# Nanobody mutations against UPF0213 protein NP_0776A

Target, UPF0213 protein NP_0776A: MAADHYVYVLSCADETLYTGYTTNVERRVAEHDAGEGAKYTRGRTPVELVHTERFDSKSAAMQREHEIKSLSRAKKERLVADETG

Starting nanobody, numbered sequentially along the chain: DVQLVESGGGLVQPGGSLRLSCAYSGSISRLHRMDWYRQAPGKERELVAGIRFGYSGYADSTNYADSVKGRFTISRDSAKNTVYLQMNSLKPEDTAVYYCNARIINPHGLYKYWGQGTQVTVSS

Here is the predicted structure of the unmutated complex.
Amino acid sequence: MAADHYVYVLSCADETLYTGYTTNVERRVAEHDAGEGAKYTRGRTPVELVHTERFDSKSAAMQREHEIKSLSRAKKERLVADETG
Amino acid sequence: DVQLVESGGGLVQPGGSLRLSCAYSGSISRLHRMDWYRQAPGKERELVAGIRFGYSGYADSTNYADSVKGRFTISRDSAKNTVYLQMNSLKPEDTAVYYCNARIINPHGLYKYWGQGTQVTVSS
Repeated sequence: MAADHYVYVLSCADETLYTGYTTNVERRVAEHDAGEGAKYTRGRTPVELVHTERFDSKSAAMQREHEIKSLSRAKKERLVADETG
Repeated sequence: DVQLVESGGGLVQPGGSLRLSCAYSGSISRLHRMDWYRQAPGKERELVAGIRFGYSGYADSTNYADSVKGRFTISRDSAKNTVYLQMNSLKPEDTAVYYCNARIINPHGLYKYWGQGTQVTVSS
């Protein structure tokens, strides 16, 4: 079976939001928490996973990742608010 | 599946203390965060306290609603698979049903589970 593709959003220790792509959400969050994820999140740990979306293809996930990265802070906050509650 | 069971609620006088427990069990890959919420009659459910479980070797982090800071403490005992809410200096305004909410991560995403709730009543 083809691997699933995920877009995820982290809330960092400084309350900034980071958007990324992965094929394994659990592994990727652990990498970020250990300071082994992305340059942006180093020094901003611990991170909190606040949002995920699943896709059947890498291209669909990458397109969505780009869309989310382009959102204003207010729109990102609305997106992730649906996942807190 | 995942089960959350709250306990420790009850009737207490103003100024008293209670400790709530949230025991978790089931098919848990990684418990990412546990929150306590409360809901008073006719009000929306509100976040009270949360604990973000630290990744191997890293410390947990906690956060509190302003209304409970300095009075409530969230903690955990991983050996007992339990998260606690120590509630001191209780006020009538703290009367509510208290719920625990688990946020679990597996390879496929983020999943949320709720307990059934435990009643806390602060009255003279």

All structures and outcomes here are computed predictions, and none rests on a binding measurement.

Design 1. L110I moves the branch point of a hydrophobic side chain in the binder's CDR3. The baseline, at this stage the starting nanobody, has no reliable placement on the target, so Leu110 has no assignable contacts. The mutant is expected to be a weaker binder and is dropped. Its placement is also uncertain, leaving the loss unexplained.

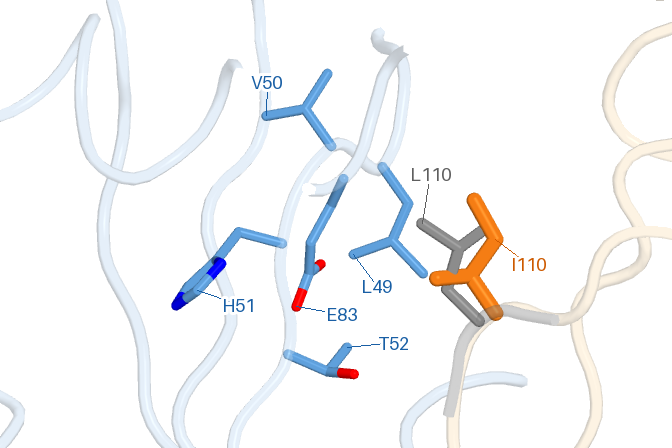
L110I near target Leu49, Val50 and His51, with the old side chain in gray, the new one in orange and target residues in blue. Each close-up shows one of several predicted models, with close polar atoms joined by dashes; a bond that most other predictions lack is treated as absent in the text.

Design 2. I105Y replaces an aliphatic CDR3 residue, whose partners are undefined, with a larger aromatic one. A weaker binder is expected, and Ile105 stays. The complex remains unsettled, so no particular clash can be blamed.

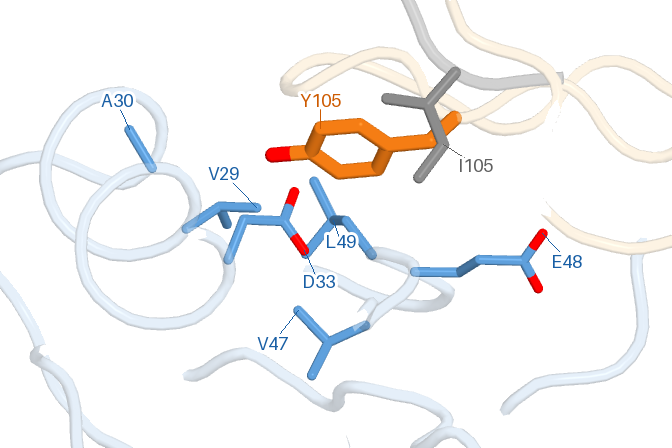
I105Y near target Val29, Asp33 and Leu49, with the old binder laid onto the new pose.

Design 3. L110F puts a flat aromatic ring in place of the binder's Leu110, still without known contacts. This design is expected to bind more weakly than the baseline and is set aside. It has no dependable pose, but the losses with both isoleucine and phenylalanine suggest that hydrophobicity alone is not enough here.

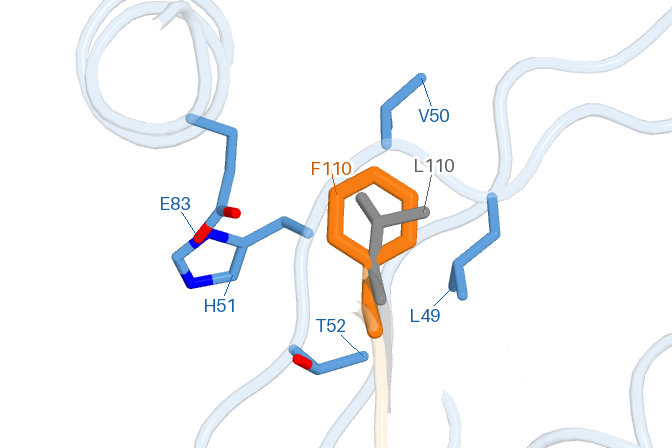
L110F beside target Leu49, Val50, His51 and Thr52.

Design 4. Y58R+P107L adds a positive charge to CDR2 and removes a backbone-restricting proline from CDR3. Neither original residue has defined partners. The pair is expected to make a weaker binder and is not kept. No clear interface forms, and the effects of the two mutations cannot be separated.

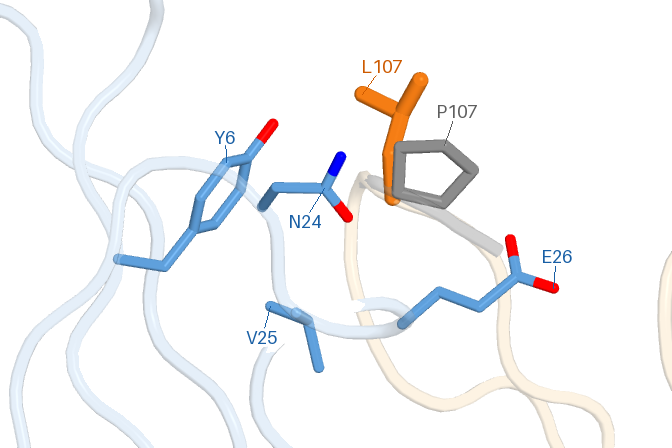
P107L with target Tyr6, Asn24, Val25 and Glu26.

Design 5. Y58W+P107I changes the same two unplaced binder residues to a larger aromatic and a branched aliphatic. Expected binding is about unchanged, so the baseline stands. With the pose still uncertain, the mutations could each be neutral or could offset one another.

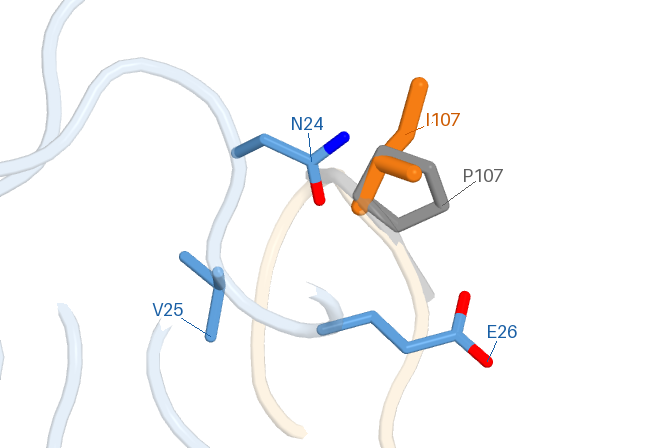
P107I next to target Asn24, Val25 and Glu26.

Design 6. G109A adds a methyl group to CDR3 at Gly109, which has no established contacts. The design is expected to be neither a stronger nor a weaker binder, and glycine is retained. A small side chain seems tolerable, although the nanobody still lacks a definite position.

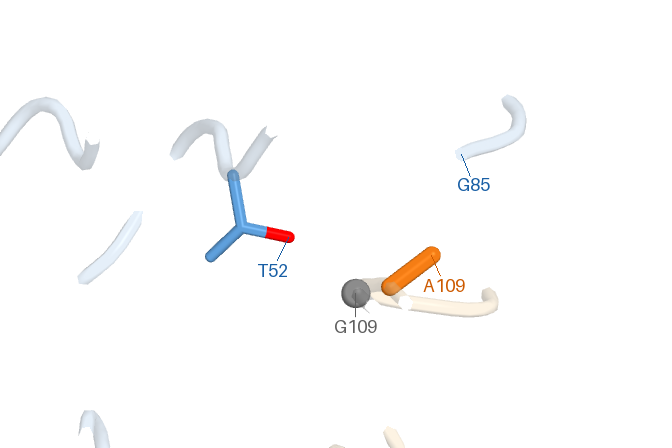
G109A near target Thr52 and Gly85, with the old binder superimposed on the new pose.

Design 7. L110Y introduces a ring bearing a hydroxyl at the binder's Leu110, whose contacts remain undetermined. The expectation is a weaker binder, and leucine stays. No trustworthy pose emerges, but the agreement with phenylalanine suggests that aromatic bulk suits this position poorly.

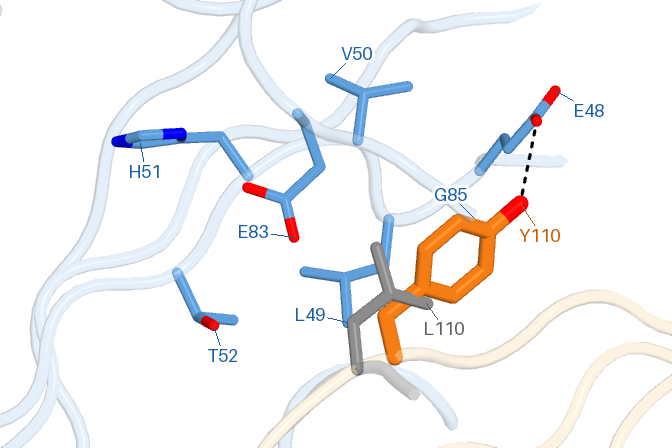
L110Y among target Glu48, Leu49, Val50, His51 and Glu83.

Design 8. R52H exchanges a long, positive CDR2 side chain with no assigned partner for a shorter, mostly neutral ring. An equally strong binder is expected, more or less, and the mutation is not adopted. The unresolved interface says little about the role of this charge.

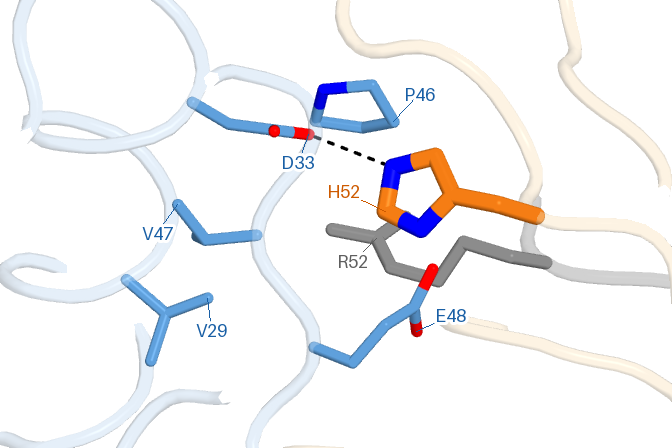
R52H with target Asp33, Pro46, Val47 and Glu48.

Design 9. H32R places a long, charged side chain in CDR1, where the contacts of His32 are unknown. The mutant is expected to be a weaker binder, so the starting nanobody remains the baseline. There is again no reliable geometry to explain the result.

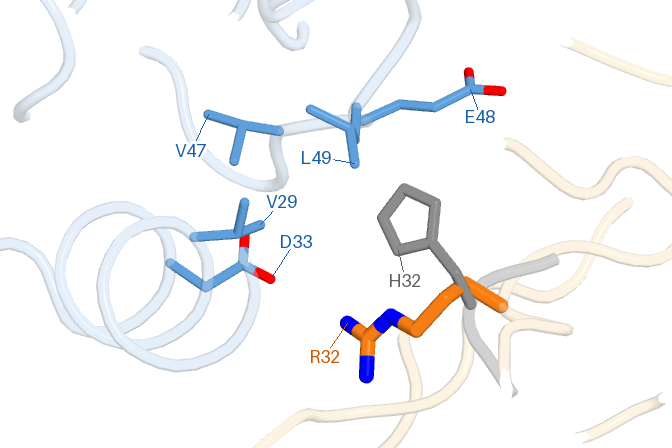
H32R near target Asp33, Val47, Glu48 and Leu49.

Design 10. S29H+N106T alters two small polar residues, Ser29 in CDR1 and Asn106 in CDR3, neither with defined contacts. This design is expected to be a stronger binder and becomes the baseline. The nanobody now takes a definite pose, in which Thr106 forms a backbone-to-backbone hydrogen bond with target Glu26 and His29 just grazes the same residue. Because that bond uses the main chain, threonine may help indirectly, its branched side chain favoring a suitable loop shape. Neither mutation is tested alone, so the gain belongs to the pair.

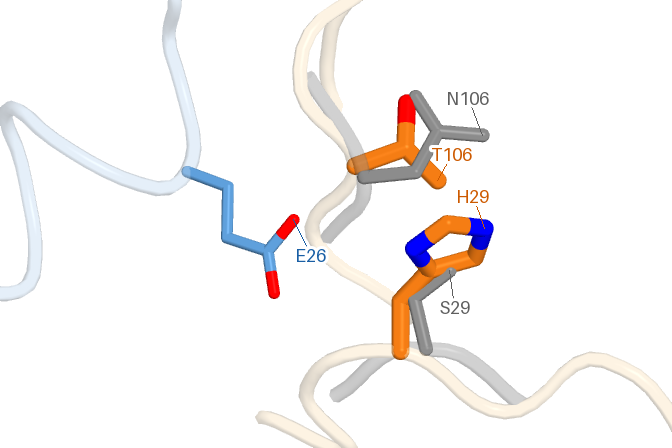
S29H+N106T around target Glu26.

Design 11. H32Q changes CDR1 residue His32, which in the new baseline rests against target Glu48 and hydrogen-bonds to the backbone of target Leu49. A much stronger binder is expected, and the mutation is carried forward. Gln32 keeps both interactions and also packs against Leu49. Elsewhere, binder His29 gains a hydrogen bond to target Glu26 and binder Arg52 meets target Glu48, while binder Tyr58 loses its hydrogen bond to the backbone of target Asp33. A flexible, neutral amide probably fits this spot more closely than a rigid ring, without the extra length and charge of the arginine in design 9.

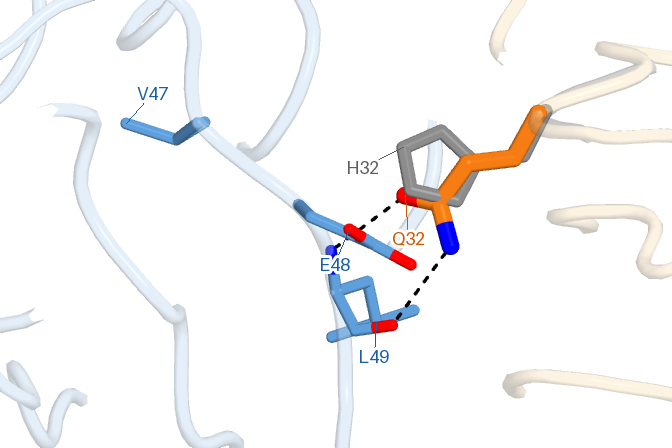
H32Q beside target Val47, Glu48 and Leu49.

Design 12. I105D puts a carboxylate at the binder's Ile105, which sits against target Val25, Glu26, Val29 and Leu49. The result is expected to be a far weaker binder and is discarded. The nanobody no longer has a reliable pose. The likely cause is the cost of burying a charge among three hydrophobic side chains, perhaps compounded by repulsion from Glu26.

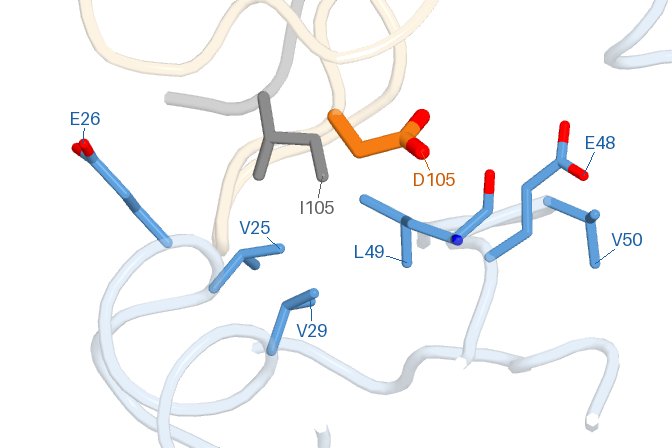
I105D laid onto the earlier design's pose, with target Val25, Glu26, Val29 and Leu49.

Design 13. I105S substitutes a small, uncharged polar residue for the same isoleucine, which spans the target's helix at Val25 and Val29 and its strand at Leu49. Binding is expected to be much weaker, and Ile105 is kept. The pose is lost even without an added charge, which points to a need for nonpolar packing. Since tyrosine also fares worse in design 2, aliphatic shape and moderate size probably matter too.

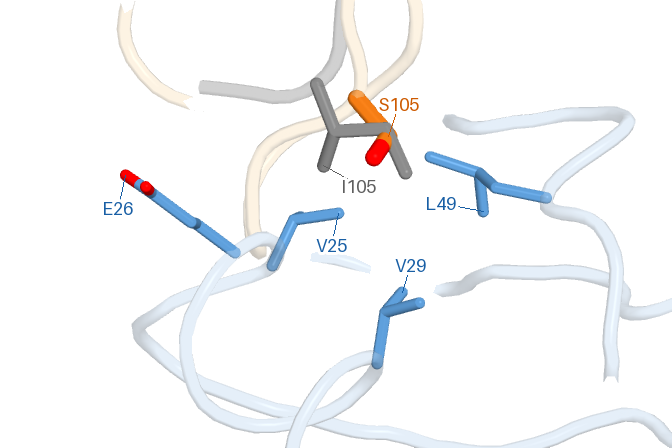
I105S superimposed on the earlier design's pose, near target Val25, Glu26, Val29 and Leu49.

Design 14. P107Y replaces the CDR3 proline that lies against target Glu26 and shares a main-chain hydrogen bond with target Val25. This design is expected to be a much weaker binder and is not retained. Tyr107 preserves the hydrogen bond but packs against target Asn24 instead, while binder Arg30 picks up contact with Glu26. These modest shifts do not account well for so large a loss. The bulky ring may fit the loop poorly, though design 5 leaves open whether proline itself is required.

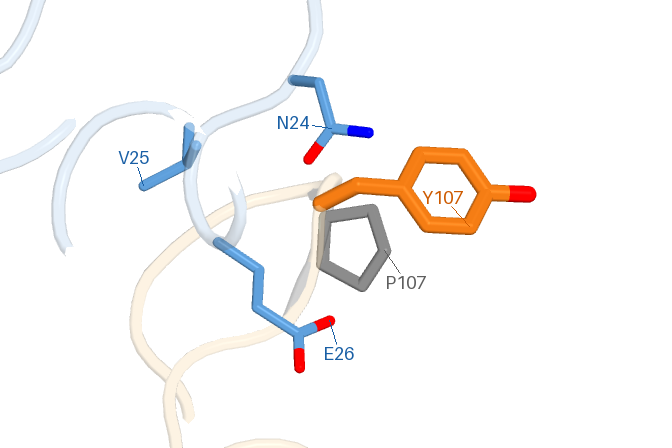
P107Y with target Asn24, Val25 and Glu26.

Design 15. G109D adds an acidic side chain at the binder's Gly109, which only brushes target Val25, Leu49 and Thr52. A far weaker binder is expected, so the baseline is unchanged. The complex loses its defined arrangement. Glycine may allow CDR3 to lie close to a largely nonpolar surface where aspartate finds neither room nor enough water.

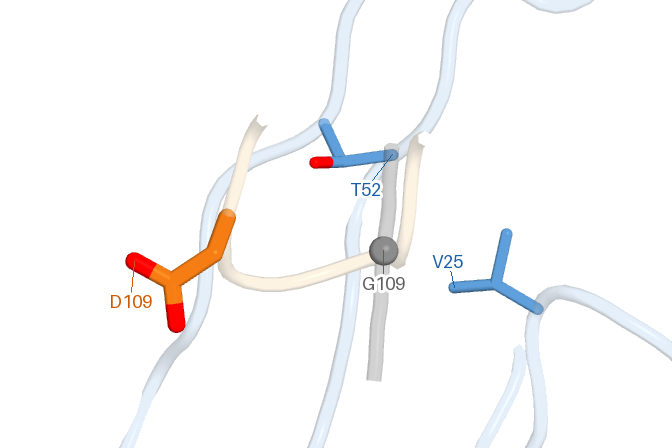
G109D placed on the earlier design's pose, beside target Val25 and Thr52.

Design 16. L110Y is now made in a baseline where the binder's Leu110 packs against target Leu49 and Val50. As in design 7, the mutant is expected to be a weaker binder, and it is dropped. Tyr110 keeps both contacts, reaches target His51 and hydrogen-bonds to the backbone of Val50, while binder Arg30 gains contact with target Ala30. The added contacts do not explain the decline. Accommodating the ring and stripping water from its hydroxyl may cost more than they return.

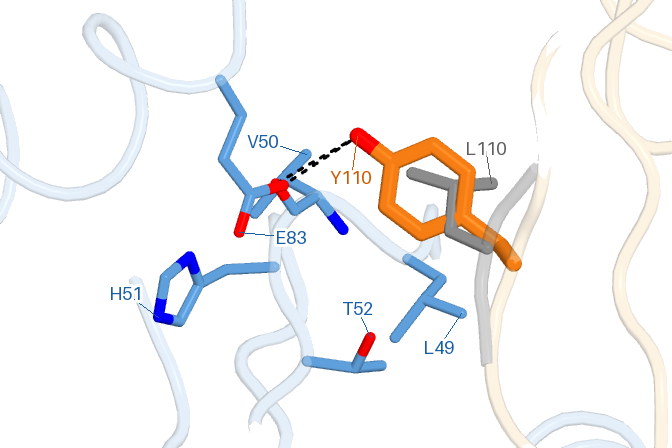
L110Y alongside target Leu49, Val50, His51 and Thr52.

Design 17. G109K brings a long, positive side chain to the binder glycine that skims target Val25, Leu49 and Thr52. The design is expected to bind far more weakly, and Gly109 stays. No dependable pose remains. With both charges strongly disfavored and alanine roughly neutral in the starting nanobody, the likely problem is bulk or burial of a charge of either sign.

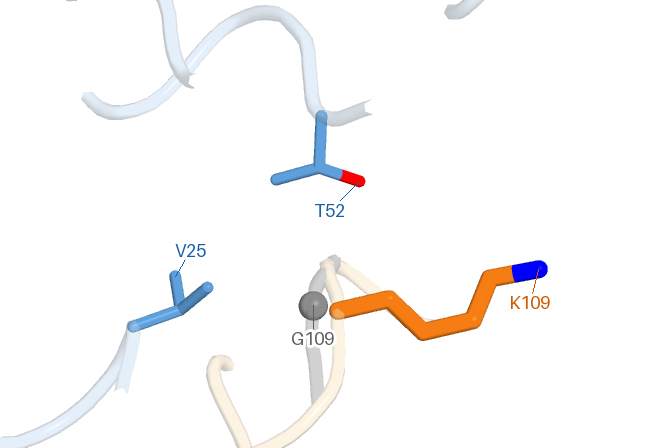
G109K near target Val25 and Thr52.

Design 18. F53I+G54R changes two adjacent CDR2 residues, neither in consistent contact with the target. The expected binding strength is about that of the baseline, and the pair is not carried forward. Arg54 reaches target Pro46, and binder Arg30 settles against target Glu26 and Ala30. However, packing is lost between binder Arg52 and target Glu48, and between binder Tyr58 and target Thr45. The gains and losses plausibly cancel.

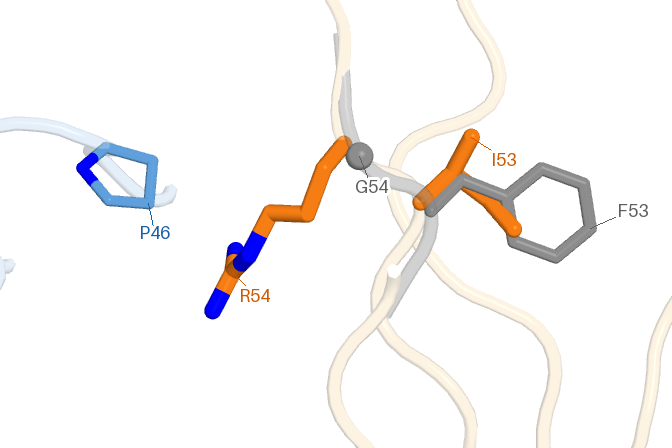
F53I+G54R with target Pro46.

Design 19. Y58N shortens the CDR2 residue that hydrogen-bonds to target Thr45 and lies against the target loop at Thr45 and Pro46. The mutant is expected to be a stronger binder and becomes the baseline. Asn58 gives up Thr45, stays against Pro46 and forms a hydrogen bond to the backbone of target Asp33, an interaction this position lost in design 11. Binder Arg30 also gains packing with target Glu26 and Ala30, as does binder Ser56 with target Ala34. The compact amide may let CDR1 and CDR2 sit closer to the target helix.

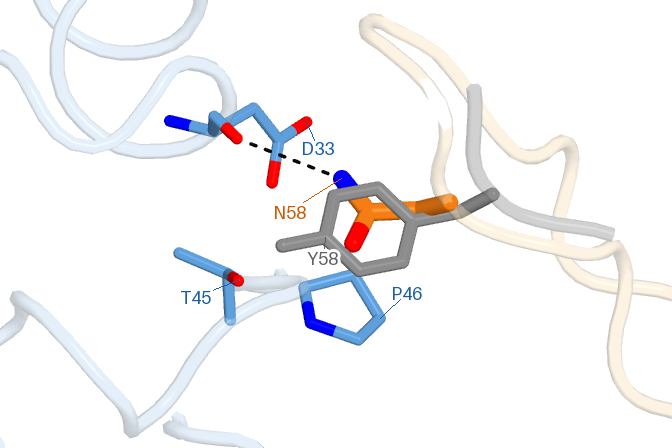
Y58N with target Asp33, Thr45 and Pro46.

Design 19 is the best overall and carries S29H+H32Q+Y58N+N106T. It has a confidently predicted interface and is expected to be a much stronger binder than the starting nanobody.

Final sequence: DVQLVESGGGLVQPGGSLRLSCAYSGSIHRLQRMDWYRQAPGKERELVAGIRFGYSGNADSTNYADSVKGRFTISRDSAKNTVYLQMNSLKPEDTAVYYCNARIITPHGLYKYWGQGTQVTVSS

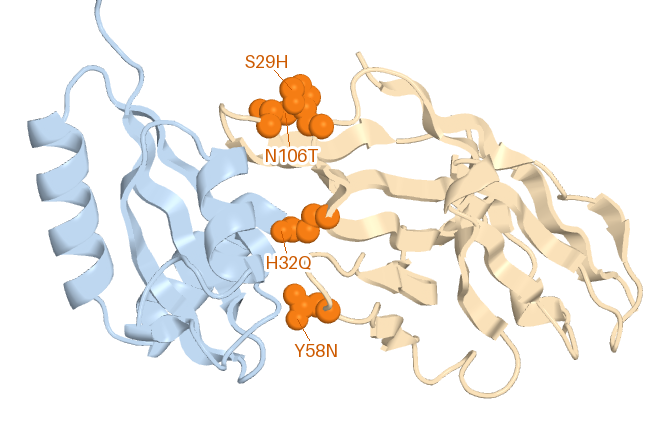
The whole final complex, with the target in pale blue, the binder in pale orange and side chains that differ from the start as orange spheres.

Against this target, the predictions favor a CDR3 that covers the nonpolar surface between helix and strand with medium-sized aliphatic side chains. Binder Ile105 lies against target Val25, Val29 and Leu49, and binder Leu110 against target Leu49 and Val50. Between them, Thr106 and Pro107 make main-chain hydrogen bonds to target Glu26 and Val25, and position 109 is best kept very small.

Around this core, the predictions favor neutral amides that reach the target backbone: Gln32 to target Leu49 and Asn58 to target Asp33. Basic binder residues complement the target's acids, with salt bridges from Arg30 to target Asp33 and from Arg33 and Arg103 to target Glu48. Binder His29 and His108 hydrogen-bond to target Glu26 and Tyr6, respectively. The individual value of these arginine and histidine contacts is untested.

The predictions most strongly disfavor aspartate or serine at binder position 105, tyrosine at 107 and either charge at 109. They also count against tyrosine at 105, arginine at 32, and isoleucine or aromatic rings at 110, even where a larger side chain touches more of the target.